Mutations in a minibinder against a DUF3221 domain-containing protein

The target is a DUF3221 domain-containing protein from Bacillaceae.

Target sequence: MVDFNNIGQIKITNAYTKKEAAQKEKEREKQEEEKKKQSAKEIRFAELNKNPDKHSREFVKYQGEIVQIMENDDSTDNRLAVTKTSYGYDFNDIVYITYDETTPFVDEDKITVYGTIQGSYTYESTADYQTHYLILEAEVIE

Starting binder: SPNLSKEERLQRAFRNAPAKSEALVQRKAIFETVVAGLSDEKKAAINKVRLDFVAKVFDSDDVDEIKRLVPEFEAAAKAEAQ

Backbone model:
């Protein structure tokens, strides 16, 4: 006797529905994200800026105020001031954030970013410039 | 705008980086001098002027404009402090 499941009958009773499978995968991804967020290091800007290469590829958490946000079709970059003072955020302590999604955030919003330090961006030109921005590839922005 | 690669976005973001960096250093020194001894309320008001300056600096493609923004910030910050 040939198994109907192998010859052209679809038997739904032995599998999650597409909706149930998508929900289980989303729950697994959320649990993995929470575990990773708990592992994030908190590095003061002054320490990161002193020696950014030492911290390259470390997974970190920053809280700050958006100085400028620039949304593209499928990505968002922002400049985040990450040192809190009694009067607000110190806008000389800026980390440049890249993110491979859009966000609902706007300038002056206060956010938390989890991501990987990429070090400082240096580009070649007729003069050898060093950037003053440290670059973070965000995995989570909330 | 066209879909720029990450590398292209970073190159644009760091355009004129030395001039922008110098403007931010000068802005920091001015801000610290102007707000010395002021209440937190006044510091927060002057910080709003600082937000506008930083946005203008990063949006500029013109080194001479970036340099000109510094004395404009100083004047605005001092007016707000009074």
């Amino acid at each position: 006797m040939v198994d109907f499941n192998n010859i052209g009958q679809i038997k739904i009773t032995n599998a999650y529905t597409k909706k149930e499978a998508a929900q289980k995968e989303k729950e697994r991804e959320k649990q993995e994200e929470e575990k990773k967020k708990q592992s994030a290091k908190e590095i003061r800007f002054a320490e990161l800026n002193k020696n950014p290469d030492k911290h390259s590829r470390e997974f970190v958490k920053y809280q700050g105020e958006i100085v400028q946000i620039m949304e593209n079709d499928d990505s968002t970059d922002n400049r985040l001031a990450v040192t809190k003072t009694s009067y607000g955020y110190d806008f000389n302590d800026i980390v440049y954030i890249t993110y491979d999604e859009t966000t609902p955030f706007v300038d002056e919003d206060k956010i938390t970013v989890y991501g990987t330090i990429q070090g400082s961006y240096t580009y070649e030109s007729t003069a050898d410039y060093q950037t003053h921005y440290l670059i973070l590839e965000a995995e989570v922005i909330e | 705008s066209p879909n720029l690669s990450k590398e292209e976005r970073l190159q644009r973001a760091f355009r004129n980086a030395p001039a922008k960096s110098e403007a931010l250093v000068q802005r920091k020194a001015i801000f610290e001098t102007v707000v010395a001894g002021l209440s937190d309320e006044k510091k927060a008001a002057i910080n709003k002027v600082r937000l506008d300056f930083v946005a203008k600096v990063f949006d500029s493609d013109d080194v001479d404009e970036i340099k000109r923004l510094v004395p404009e910030f100083e004047a605005a910050a001092k007016a707000e402090a009074q």

All structures and binding changes described here were predicted by computation, and none was observed in an experiment.

1. R15Y was predicted to be strongly deleterious relative to the starting binder, the initial reference. R15 sat in a binder loop and made no lasting contact with the target. With tyrosine there, the complex could not be modelled reliably, so the contacts do not explain the loss.

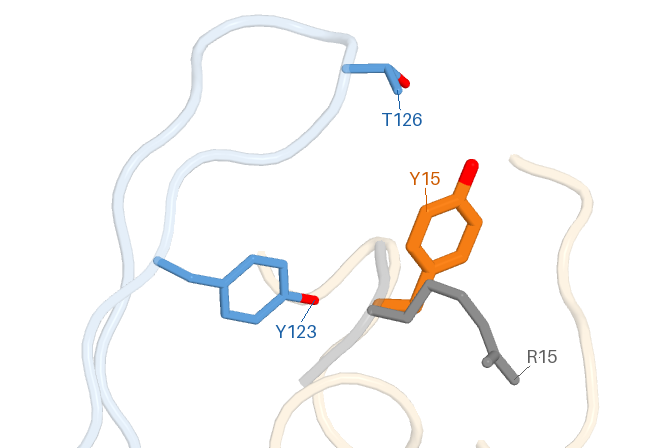
R15Y near target Y123 and T126, with the old side chain in gray, the new one in orange and target residues in blue. These views use one predicted model apiece and draw its polar contacts as dashes; the description keeps to bonds found in a majority of the models.

2. R50I was expected to reduce affinity sharply. R50, in binder helix 3, had only grazed target Y87, Y89 and F91. A hydrophobic residue might seem suited to these aromatic neighbours, but the short, branched isoleucine left the binder's placement uncertain.

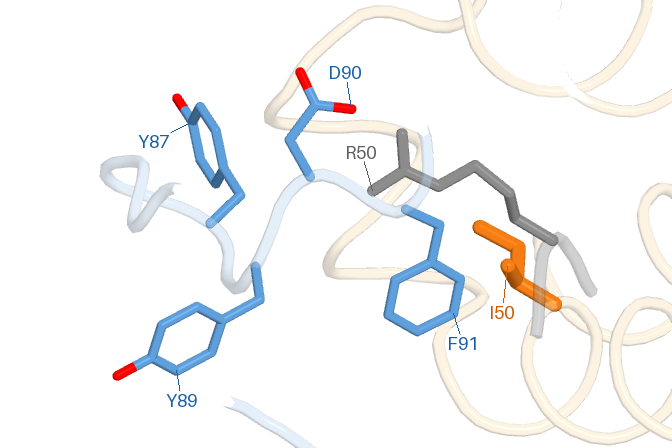
R50I with target Y87, Y89, D90 and F91.

3. With P18A, the modelled interaction got stronger, and this variant became the reference. P18, early in binder helix 2, had no persistent target contact, whereas alanine brushed target Y123, S125 and T131. Such light contacts suggest that the gain came more from relieving proline's constraint on the backbone than from new packing.

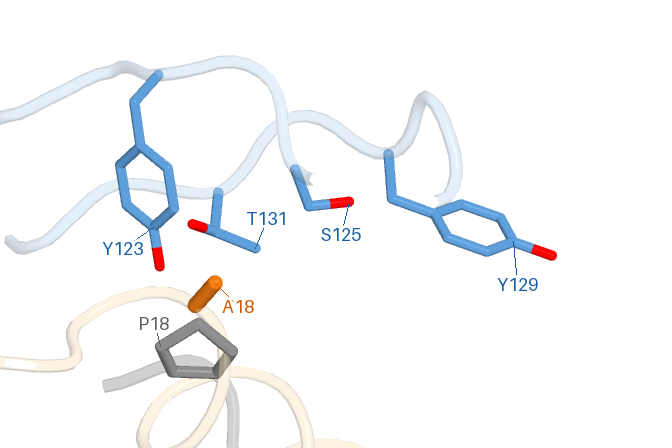
P18A with target Y123, S125, Y129 and T131.

4. The combination of S21Q, R50K and A55S was far inferior by the score. In binder helix 2, Q21 kept the serine's contact with target T131 and added Y133, while V25 gained contact with target Y129. In helix 3, K50 settled against target F91, but S55 lost the alanine's light touch on target Q68, and binder K48 lost its salt bridge to target E108. This variant alone could not show which mutation was responsible.

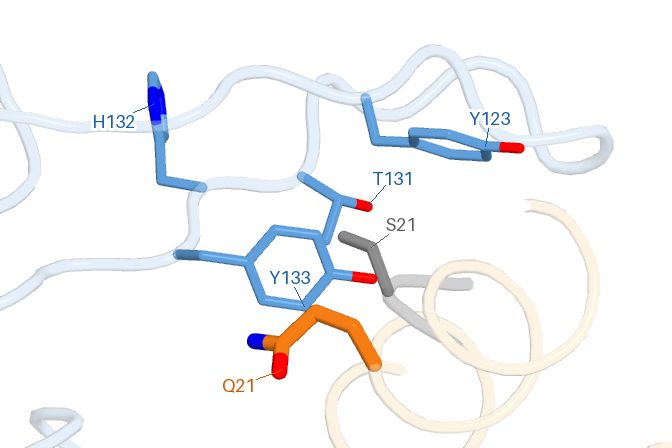
S21Q with target Y123, T131, H132 and Y133.

5. R50K on its own was expected to give a much weaker binder. The arginine had no stable target contact in the reference, while the lysine lay against target F91, as did binder V54. However, binder N47 lost both its packing with F91 and its hydrogen bond to the backbone of target Y89, and the bridge from binder K48 to target E108 broke. The substitution preserved charge but apparently shifted how helix 3 sat on the target.

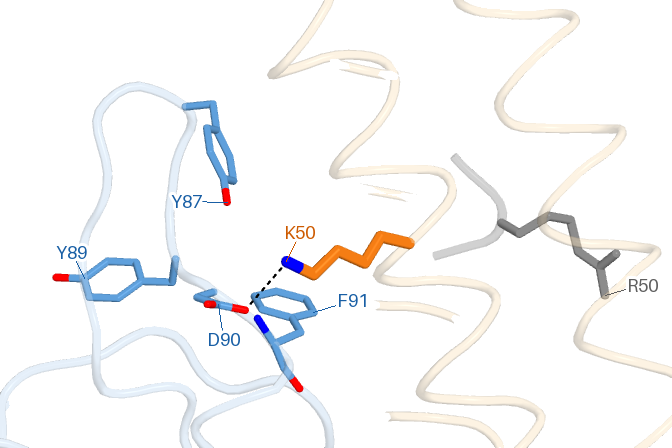
R50K with target Y87, Y89, D90 and F91, the old binder overlaid on the new pose.

6. V25R was predicted to be neutral and was not kept. Neither valine nor arginine at this helix 2 position engaged the target consistently, which probably explains why the added length and charge made little difference.

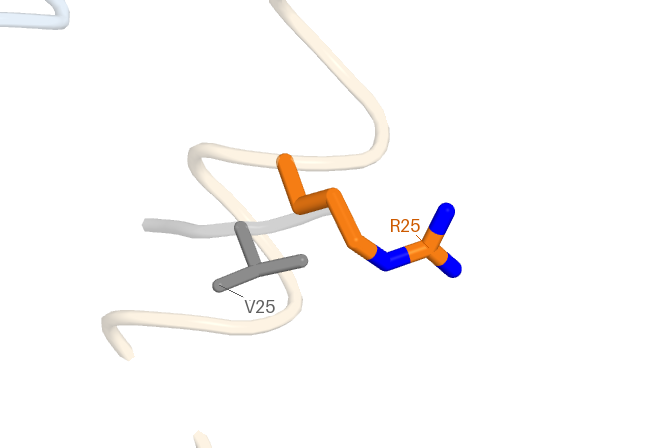
V25R, with no target residue close enough to be drawn.

7. A55S alone made the modelled interaction much weaker. A55, in helix 3, had lightly touched target Q68, and the serine variant had no dependable binding pose. Serine is more polar and less favorable to helices than alanine, and either property may have mattered. A55S and R50K had thus each been damaging alone, so the result of variant 4 could not be blamed on S21Q.

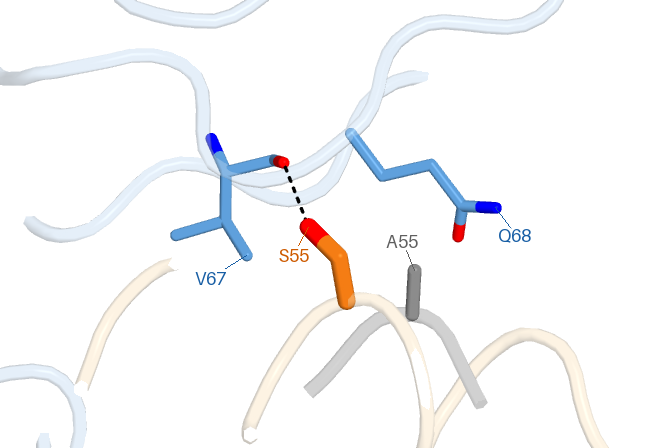
A55S with target V67 and Q68.

8. R9H was predicted to be highly deleterious. From binder helix 1, R9 had rested against target D77 and formed a salt bridge with it, whereas histidine only skimmed target N72 and D77. Being shorter and mostly uncharged, it was probably a poor partner for the aspartate.

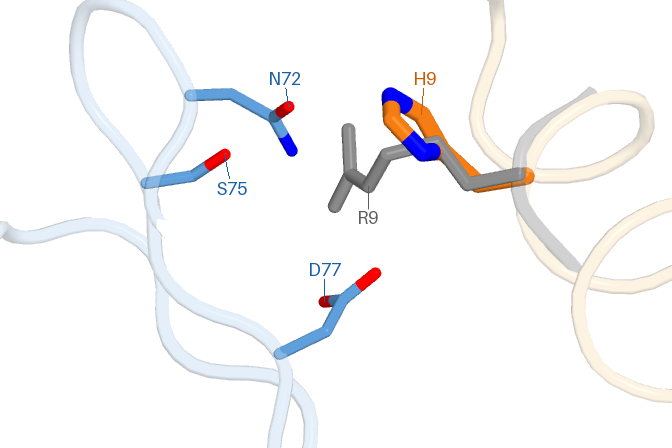
R9H with target N72, S75 and D77.

9. F31N was expected to cause a large drop in affinity. F31, in helix 2, had packed against Y87 in a target loop, and with asparagine no trustworthy complex emerged. A small polar amide presumably could not replace the broad nonpolar surface that phenylalanine offered the tyrosine ring.

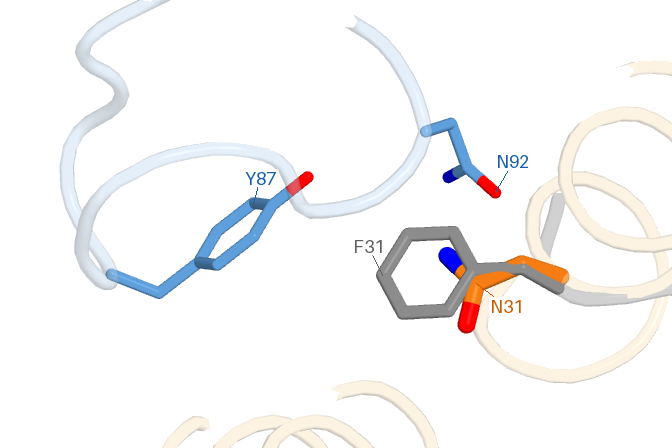
F31N with target Y87 and N92, the variant overlaid on the earlier design's pose.

10. R27I, R50K and L51K together were superior by the score, and all three were carried into the new reference. In helix 2, I27 gave up the arginine's hydrogen bond to target N92. In helix 3, K50 now made a hydrogen bond to N92 and a salt bridge to target D90. K51 retained the leucine's packing against target F91 and E108, reached E65 and formed a salt bridge with E108. The backbone of binder A55 also gained a hydrogen bond to target Q68.

Lysine plausibly suited this patch because its hydrocarbon stem can lie along an aromatic ring while its tip meets an acid. Since R50K had fared badly alone, its effect depended on context, perhaps because removing R27 freed N92. No single mutation could be credited with the gain.

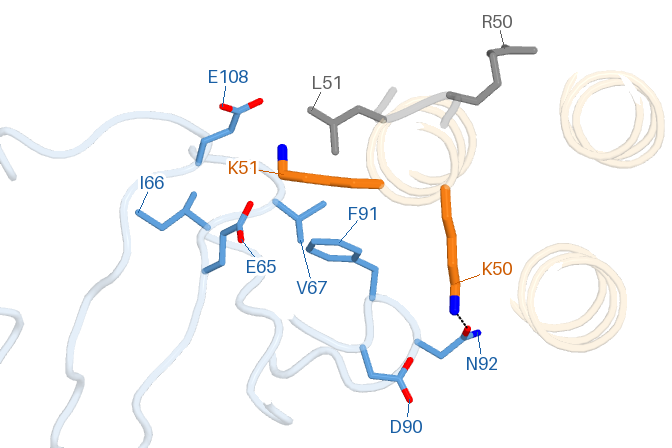
L51K and R50K with target E65, D90, F91, N92 and E108.

11. A17E left predicted affinity about the same and was not adopted. At this helix 2 position, alanine had contacted target Y123, while glutamate leaned on target Y133 instead. Trading one tyrosine for another seemed to be an even exchange, although the backbone hydrogen bond from binder A55 to target Q68 was lost.

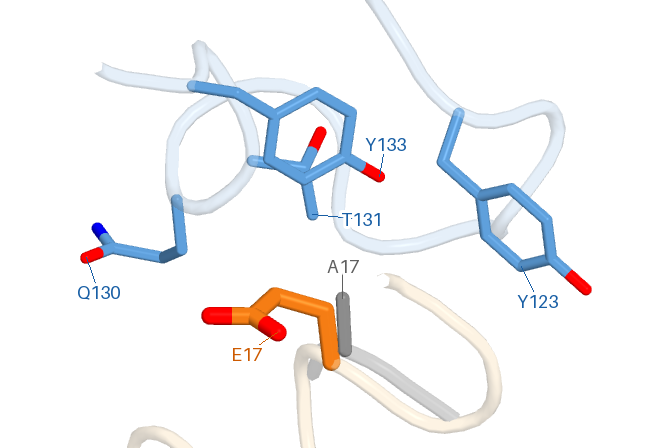
A17E with target Y123, Q130, T131 and Y133.

12. The variant with F14W, A18K and F31G was expected to be a far weaker binder. In helix 1, W14 kept contact with target Y133 and I135 but exchanged Y96 for Y121. K18 pressed against target Y123, which alanine had only brushed. G31 lost the phenylalanine's contact with target Y87, and binder A55 lost its bond to target Q68. Removing the ring at position 31 was a plausible cause, given F31N, but the three effects were not separated.

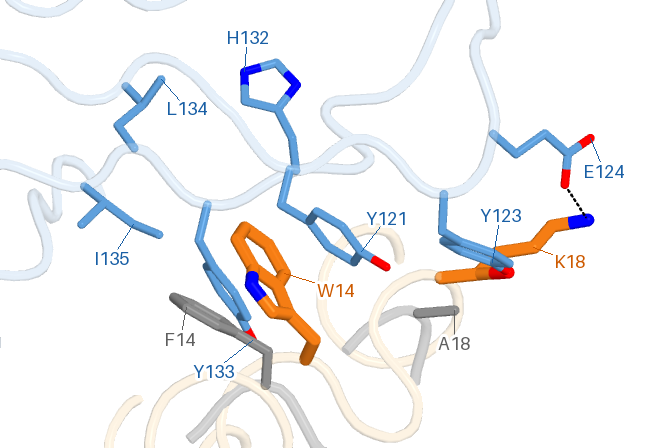
F14W and A18K with target Y121, Y123, Y133 and I135.

13. A18Y was on a par with the reference by the score, so alanine stayed. The alanine's glancing contact with target Y123 gave way to equally marginal ones with target E124 and T126. Tolerance of so large a ring supported the idea that the earlier gain here came from removing proline.

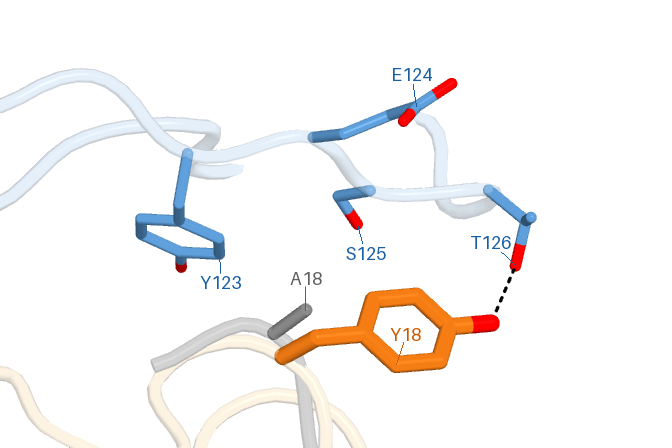
A18Y with target Y123, E124, S125 and T126.

14. F58N was expected to reduce affinity. F58, in helix 3, had covered target R79 and I94, and asparagine retained only R79. Binder D59 gained a salt bridge to R79, while binder A55 lost its bond to target Q68. The new charge pair apparently did not make up for the lost hydrophobic contact with I94.

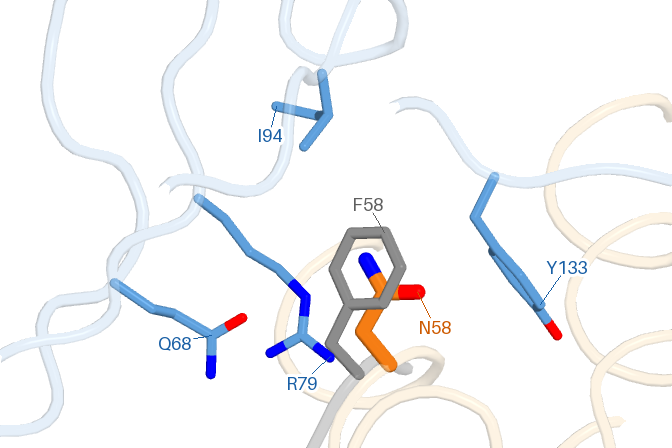
F58N with target Q68, R79, I94 and Y133.

15. With K6N, the modelled interaction was essentially unchanged, and the reference stood. K6, in helix 1, had lain against target T98 and formed a salt bridge with target E137. Asparagine did neither, and binder R9 also lost its packing against target D77. These contacts may have been worth little because they were exposed to solvent.

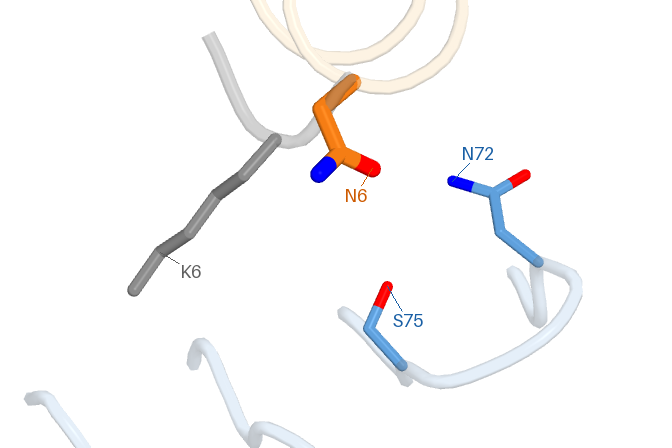
K6N with target N72 and S75, the old binder overlaid on the new pose.

16. D64E was predicted to be neutral and was set aside. Neither acid at this helix 4 position had lasting contact with the target. Elsewhere, binder K51 gained a salt bridge to target E65 and a hydrogen bond to the backbone of target I66, without a clear benefit.

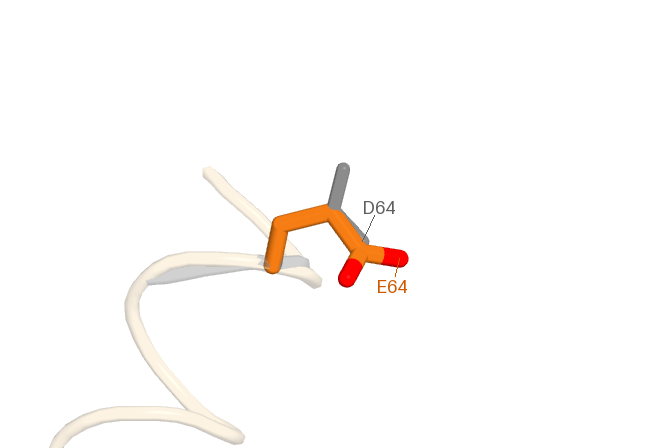
D64E, with no target residue near enough to be drawn.

17. D59E had no appreciable effect on expected affinity and was not retained. D59, in helix 3, had made a hydrogen bond to target Q68, which the longer glutamate merely grazed. The backbone bond from binder A55 to Q68 also disappeared, suggesting that neither bond was essential.

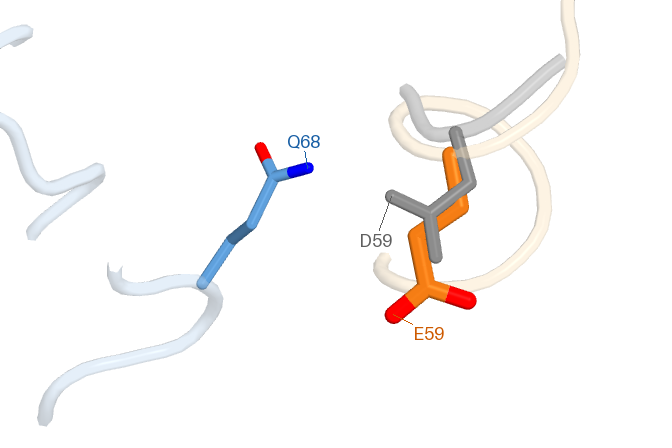
D59E with target Q68.

18. V25F was comparable to the reference by the score and was not kept. Valine and phenylalanine both made only faint contact with target N92, while binder K51 gained a salt bridge to target E65 and contact with target V67. As with V25R, position 25 seemed too peripheral for its side chain to matter much.

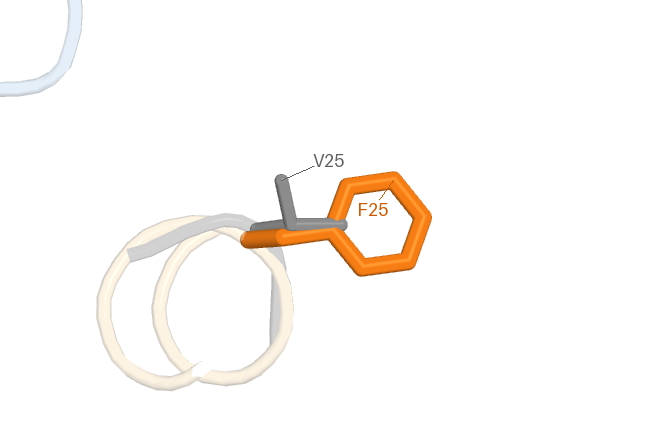
V25F, with no target residue within drawing range.

The best design overall was variant 10, carrying P18A, R27I, R50K and L51K. It was predicted to be a much stronger binder than the starting design, and its interface was modelled with confidence.

Final binder: SPNLSKEERLQRAFRNAAAKSEALVQIKAIFETVVAGLSDEKKAAINKVKKDFVAKVFDSDDVDEIKRLVPEFEAAAKAEAQ

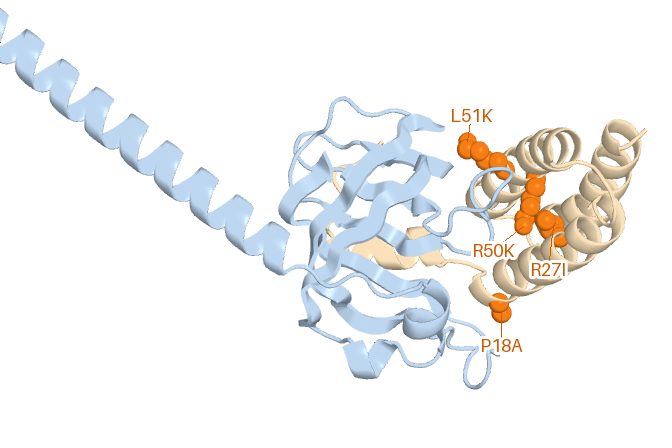
The final complex, with the target in pale blue, the binder in pale orange and side chains that differ from the start as orange spheres.

For this target, the predictions favored nonpolar packing combined with well-placed positive charges. Binder positions 31 and 58 did best with phenylalanine, the first against target Y87 and the second against target R79 and I94. Position 9 favored a long, basic side chain reaching target D77. Binder L10, A13 and F14 covered the target patch formed by Y96, Y133 and I135, and binder N47 engaged target Y87, Y89 and F91, although none was tested individually. Lysines at binder positions 50 and 51 matched target D90 and E108, but were favored only as a set with R27I. Alanine was preferred to proline at position 18 and to serine at position 55.

The predictions argued against small polar replacements for F31 or F58, and against R9H, R15Y, R50I and R50K alone. The substitutions tried individually at binder positions 6, 17, 25, 59 and 64 changed little, so extra bulk or charge at such sites offered no predicted gain.